The surface this nanobody covers on toxin RelG from Flavisolibacter ginsenosidimutans is built around an exposed strand, with helices on one side and a neighbouring strand and loop on the other. All structures and binding effects here are computed, and experiments might show otherwise.

Target: MYKVFVSEKVENEVKKIPIQYAKKIVEKINLLSENPRPYGNNKLSGFDNLYRIRVGIYRIIYTIEDEILTVEVVKVDHRNSAYK

Starting nanobody: QVQLQESGGGLVQPGGSLRLSCSASGSISSIYDMGWYRQALGKQRELVANIDSEGTTYYIDSVKGRFTISRDNAKNMVYLQMNSLKPEDTAVYFCNARVVYPGFLESSKRYWGQGTQVTVSS

Backbone model:
Amino acid sequence: MYKVFVSEKVENEVKKIPIQYAKKIVEKINLLSENPRPYGNNKLSGFDNLYRIRVGIYRIIYTIEDEILTVEVVKVDHRNSAYK
Amino acid sequence: QVQLQESGGGLVQPGGSLRLSCSASGSISSIYDMGWYRQALGKQRELVANIDSEGTTYYIDSVKGRFTISRDNAKNMVYLQMNSLKPEDTAVYFCNARVVYPGFLESSKRYWGQGTQVTVSS
């Protein structure tokens, strides 16, 4: 079982999202505790232990440290903004 | 803001010992875990040892049995006792702390020290 953390920035980002989508995002974040590499995850190249999953029009960017069973959610944004 | 300050690095012979210390100061809500990472020249930073608020420890295999992490929660200190040092332990050692904050979601921020050099040379 992984311990899942979010940054203050992410907490604030999720607060601004309409409640129906925010609930789905929070549910997906919590499920990372049981499986940090769910179906549809992508490891982001060029970054150490950085992963992405999608939730509707949003995506969740997070890190995994398997050795200490820790996940940190570092960003939640619209899917199209991640390819800057 | 939280500041981390490492100390105890230096030059030592193979087989020798060093004790690293790290203090956390500033506006500290709650520290979930503290740890030591290291970065050798030309390599990526790697976890060495970690200790959580309940005292649960982790070590990478290459230091297990030689290194001991400990924590003084009252003083917000973490220590790394490094015994039987080898040349491959040469690196800059960074203290890390994860501070947690209450909120809508449990939020956190990782803080890093500036690093202390450990050099093991024959």
């Amino acid at each position: 079982m992984y311990k899942v953390f979010v940054s203050e920035k992410v907490e604030n980002e999720v607060k601004k999202i309409p409640i129906q989508y925010a609930k789905k995002i929070v549910e997906k974040i919590n499920l990372l505790s049981e499986n940090p590499r769910p179906y549809g995850n992508n490891k982001l190249s060029g970054f150490d232990n950085l992963y992405r999953i999608r939730v509707g029009i949003y995506r969740i960017i997070y890190t995994i440290e398997d050795e200490i069973l820790t996940v940190e959610v570092v960003k939640v944004d619209h899917r199209n903004s991640a390819y800057k | 803001q939280v500041q981390l300050q490492e100390s105890g690095g230096g030059l030592v012979q193979p087989g020798g010992s060093l004790r690293l210390s790290c203090s956390a100061s500033g506006s500290i809500s709650s520290i979930y875990d503290m740890g030591w990472y290291r970065q050798a020249l030309g390599k990526q930073r790697e976890l060495v040892a970690n200790i959580d608020s309940e005292g649960t420890t982790y070590y990478i295999d290459s230091v297990k049995g030689r290194f001991t992490i400990s924590r003084d929660n009252a003083k917000n200190m973490v220590y790394l006792q490094m015994n039987s040092l080898k040349p491959e332990d040469t690196a800059v050692y960074f203290c890390n702390a994860r501070v947690v904050y209450p909120g809508f979601l449990e939020s956190s921020k990782r803080y890093w020290g500036q690093g202390t050099q450990v050099t093991v040379s024959s």

Numbering runs sequentially along each chain rather than following an antibody scheme. Every replacement is in the binder, and each mutant is made from, and compared with, the best design so far.

Q: Binder Y58, in CDR2, rests against target E67 and I68. Is it true that Y58V would outperform the starting design?

A: True, it is predicted to bind better, and Y58V is kept. Valine still touches I68, while binder L47 now meets target E67 and binder Q44 hydrogen-bonds to target D48. The smaller side chain may let the framework settle closer.

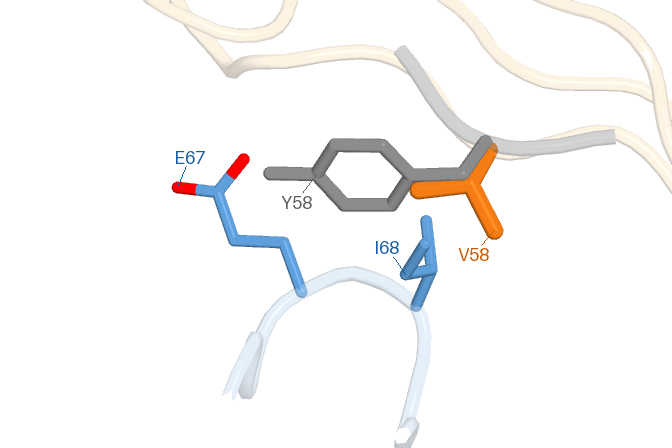
Y58V beside target E67 and I68, with the old side chain gray, the new one orange and target residues blue. These views use one predicted model apiece and draw its polar contacts as dashes; some don't hold up in repeat predictions, and the text doesn't count them.

Q: S108, in CDR3, lies against target F5 and forms a backbone hydrogen bond with V6. Is the S108F mutant a poorer binder?

A: Yes, it is predicted to be far poorer, with no reliable binding position. A phenyl ring probably cannot fit where the two backbones pair.

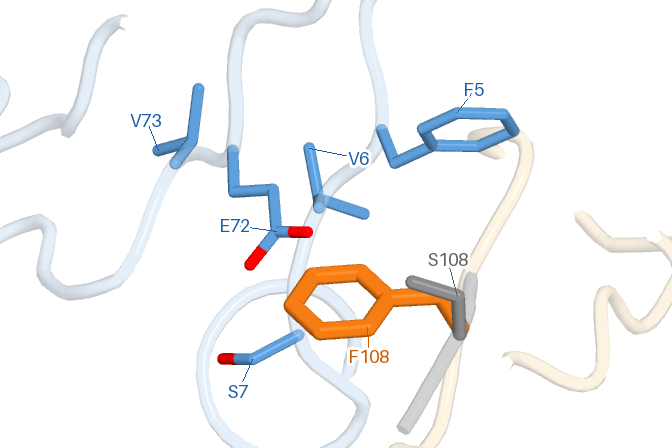
S108F with target F5, V6, S7 and E72.

Q: Y32, in CDR1, leans on target K3 and F5, and R110, in CDR3, forms a salt bridge with target E65. What follows from Y32L with R110K?

A: Greatly reduced binding is predicted, and no convincing complex emerges. Leucine lacks the ring and lysine offers fewer hydrogen bonds than arginine, but their effects cannot be separated.

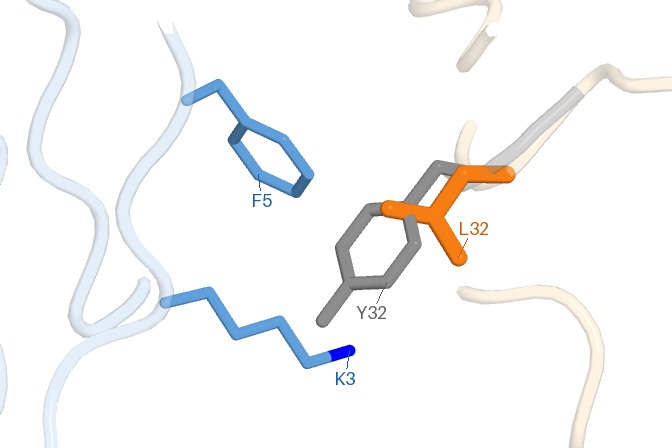
Y32L with target K3 and F5.

Q: R98, in CDR3, lies on target F5 and pairs its charge with E72. Is R98N enhancing, neutral or detrimental?

A: Detrimental to predicted affinity. Asparagine hardly reaches either residue, and binder R110 switches from target E65 to E72. The site seems to need arginine's length and positive charge.

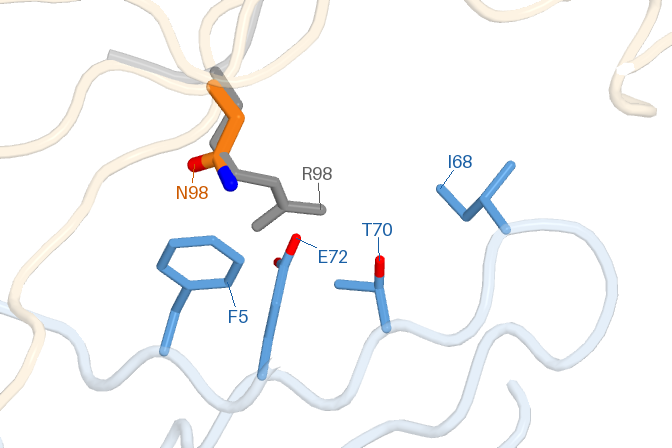
R98N with target F5, I68, T70 and E72.

Q: Like R98, binder V100 touches target F5. Would you call R98Q with V100M a gain or a loss?

A: Seemingly a large loss in predicted binding, with no dependable placement. Glutamine cannot keep the salt bridge to target E72, though the longer methionine may also contribute.

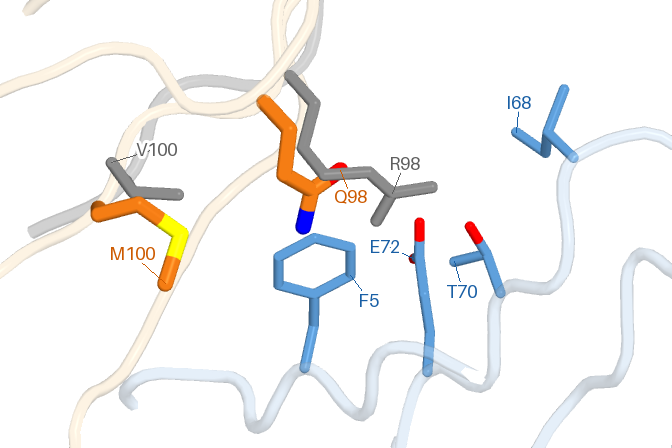
R98Q and V100M with target F5, I68, T70 and E72.

Q: In CDR3, G103 grazes target E11 and S107 hydrogen-bonds to it. Might G103N with S107N bind more poorly?

A: Yes, much poorer binding is expected, and the nanobody finds no clear position. Losing glycine's flexibility could distort the loop, but either replacement may be responsible.

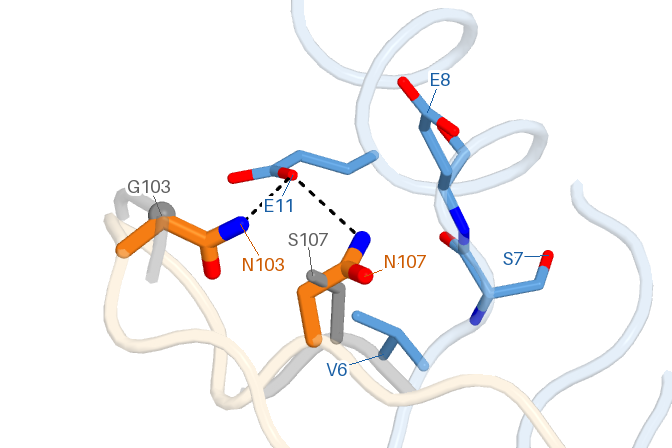
G103N and S107N with target V6, S7, E8 and E11.

Q: L105, in CDR3, nestles against target V6 and V26, its backbone bonding to E11, while S108 pairs with the V6 backbone. Is it true that L105I with S108R would outperform the best design so far?

A: False, it is predicted to underperform badly, without a trustworthy complex. Arginine may crowd position 108 as phenylalanine seems to, although isoleucine's different branching could matter too.

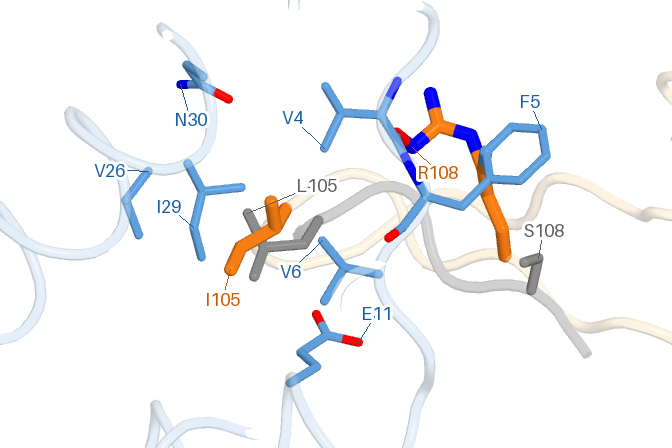
L105I and S108R with target F5, V6, E11, V26 and I29.

Q: In CDR3, Y101 has no lasting target contact, while E106 forms a salt bridge with target K3 and a backbone bond with V6. Is Y101K with E106I a poorer binder?

A: No, it is predicted to be better, and both replacements are kept. K101 forms a salt bridge with target E8. I106 gives up the K3 pairing to lie on F5 and retains the backbone bond. Binder L105 now reaches target I29 and S108 bonds to target E72, though the backbone bonds to E11 disappear. Added nonpolar contact and charge pairing could each help.

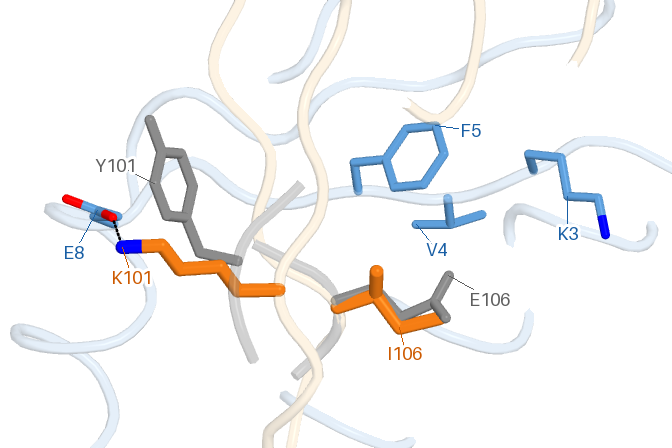
Y101K and E106I with target K3, V4, F5 and E8.

Q: Y32 rests on target K3 and F5, and S107 now touches target V6 and E8. What is the consequence of Y32D with S107T?

A: Enhanced binding is predicted, and both carry forward. D32 stays against F5 and forms a salt bridge with K3, as does binder D52. T107 lies against target S7, E8 and E11. Either the charge pairing or threonine's extra methyl group might explain the gain.

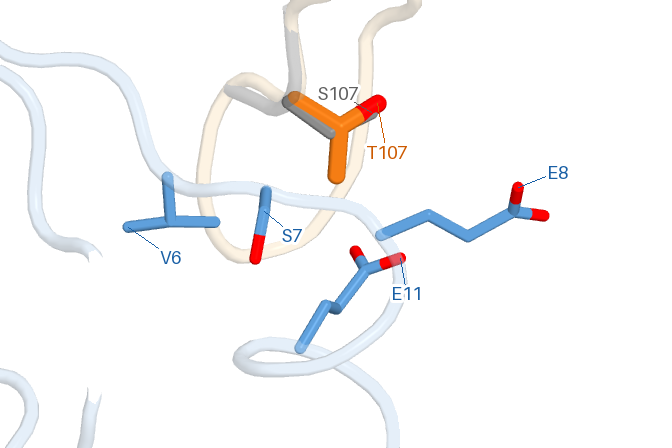
S107T with target V6, S7, E8 and E11.

Q: D32 pairs with target K3 and touches F5, while T107 sits against target S7, E8 and E11. How would you classify D32Y with T107K?

A: Neutral in predicted affinity, so neither is adopted. K107 forms salt bridges with E8 and E11, while Y32 rests on K3 and F5 and the binder's salt bridges to K3 vanish. New charge pairs on an exposed surface may add little, since water already satisfies those charges.

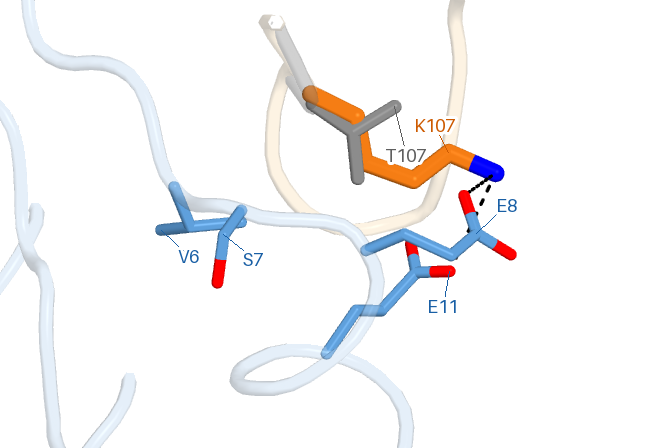
T107K with target V6, S7, E8 and E11.

Q: Is D32Y alone, replacing the aspartate that meets target K3 and F5, a gain or a loss?

A: Seemingly a wash in predicted binding, and D32 stays. Tyrosine touches both residues and hydrogen-bonds to K3, apparently making up for the lost salt bridges. This suggests that S107T supplied much of the earlier gain, and that T107K changes little.

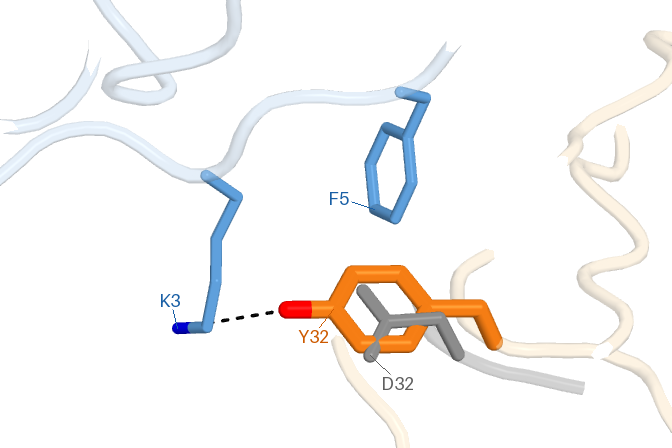
D32Y with target K3 and F5.

Q: D32 meets target K3 and F5, and L105 sits among target V6, V26 and I29. Might D32S with L105F bind more poorly?

A: Yes, far poorer binding is expected. Serine keeps F5 but loses K3. F105 retains leucine's partners and adds target E11 and V14, while binder F104 loses V14. The ring may displace its neighbour, or the missing K3 contact may be costly. More contacts need not mean a better fit.

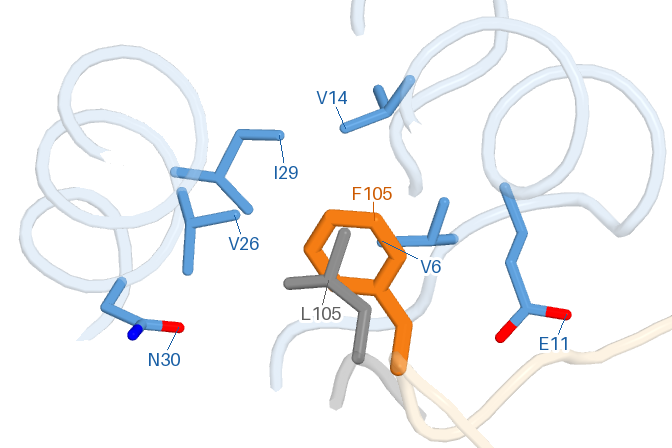
L105F with target V6, E11, V14, V26 and I29.

Q: T107 touches target S7, E8 and E11. Is it true that T107I would outperform the best design so far?

A: False, the two are predicted to roughly tie, so T107 remains. Isoleucine keeps E8 and E11, and the backbones of binder F104 and L105 bond to E11 again. Threonine's hydroxyl appears dispensable.

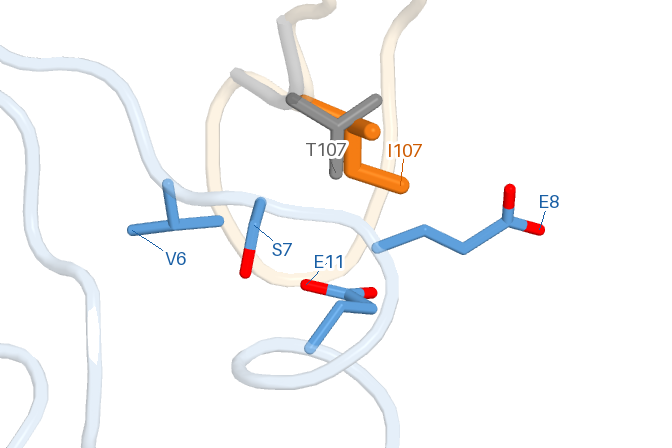
T107I with target V6, S7, E8 and E11.

Q: L105 contacts target V6, V26 and I29, and R110 pairs with target E65. Is L105V with R110K a poorer binder?

A: Yes, poorer by prediction. K110 keeps the salt bridge, while V105 loses V26 and touches target V4, F5, V6 and I29. Valine may be too short to span the pocket, though lysine could share the blame.

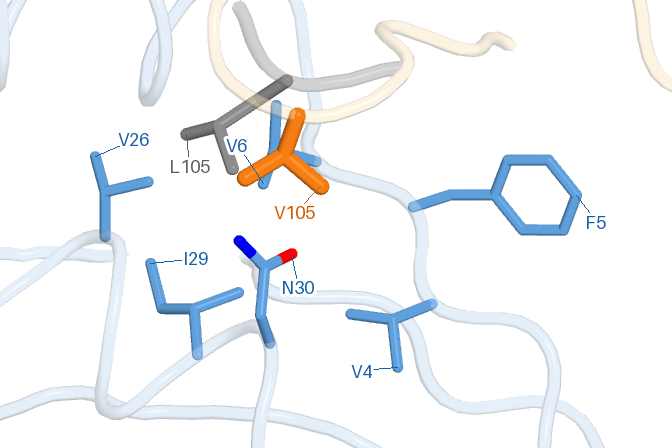
L105V with target V4, F5, V6, V26 and I29.

Q: R98 still lies on target F5 and pairs with E72. What does R98H do to binding?

A: Sharply reduced binding is predicted, with no credible complex. Histidine is shorter and mostly uncharged, so it probably fails to engage E72, as asparagine and glutamine seem to.

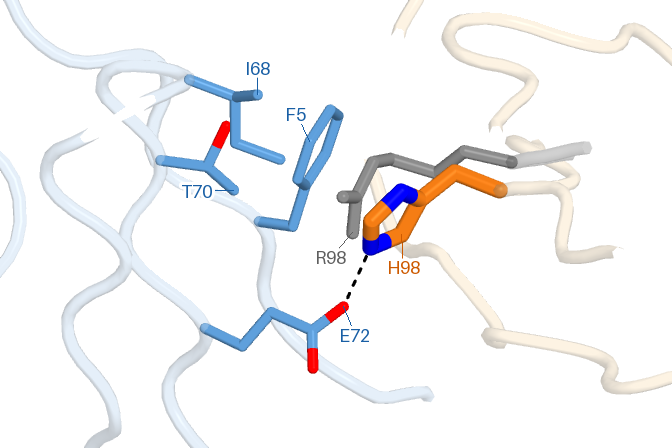
R98H with target F5, I68, T70 and E72.

Q: D32 meets target K3 and F5, while S108 touches F5 and bonds to target V6 and E72. Is D32E with S108R enhancing, neutral or detrimental?

A: Strongly detrimental in the prediction, which yields no reliable placement. Glutamate preserves the charge, so crowding at 108 is the likelier cause, though the pair does not prove it.

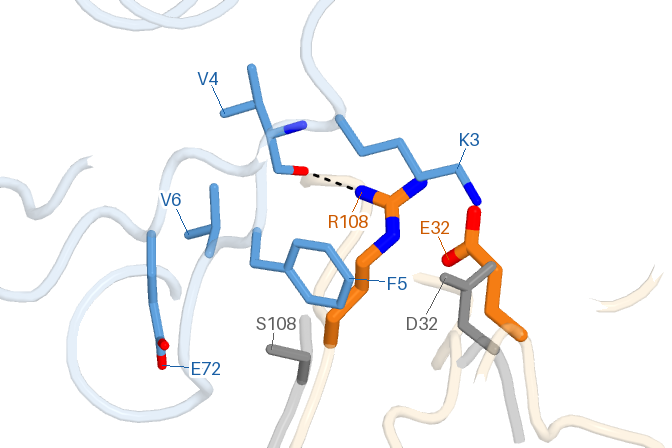
D32E and S108R with target K3, V4, F5, V6 and E72.

The best design overall carries Y32D, Y58V, Y101K, E106I and S107T, and is predicted to bind far better than the start.

Its sequence: QVQLQESGGGLVQPGGSLRLSCSASGSISSIDDMGWYRQALGKQRELVANIDSEGTTVYIDSVKGRFTISRDNAKNMVYLQMNSLKPEDTAVYFCNARVVKPGFLITSKRYWGQGTQVTVSS

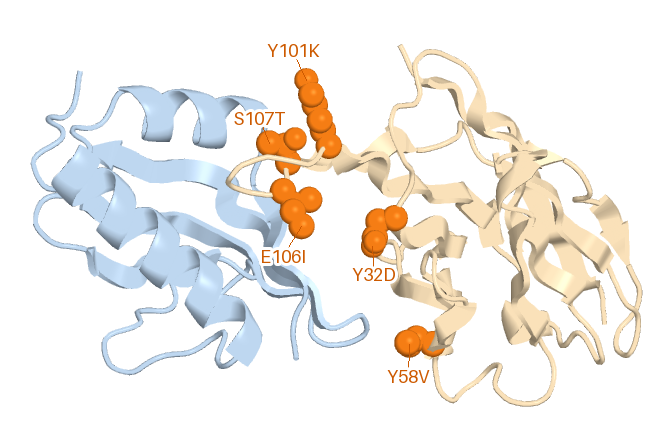
The whole final complex, with the target pale blue, the binder pale orange and side chains that differ from the start as orange spheres.

The predictions favor a CDR3 that pairs with the target's V6 backbone through positions 106 and 108 and surrounds target F5, helped by nonpolar V100 and I106. They favor arginine at 98 for target E72, small serine at 108, and F104 and L105 against the nonpolar patch of target V6, V14, V26 and I29. R110 and Y37 hold target E65, while L47 and N50 cover the loop at target E67 and I68, where valine at 58 does better than tyrosine.

There is more freedom at 32, where aspartate or tyrosine serves target K3, and at 107, where threonine, isoleucine and lysine fare alike. K101 is less certain, since its salt bridge to target E8 does not persist in the final complex. The predictions argue against bulk at 108 and against shorter, uncharged residues at 98. They also counsel caution about replacing L105 or R110, although those changes appear only in pairs.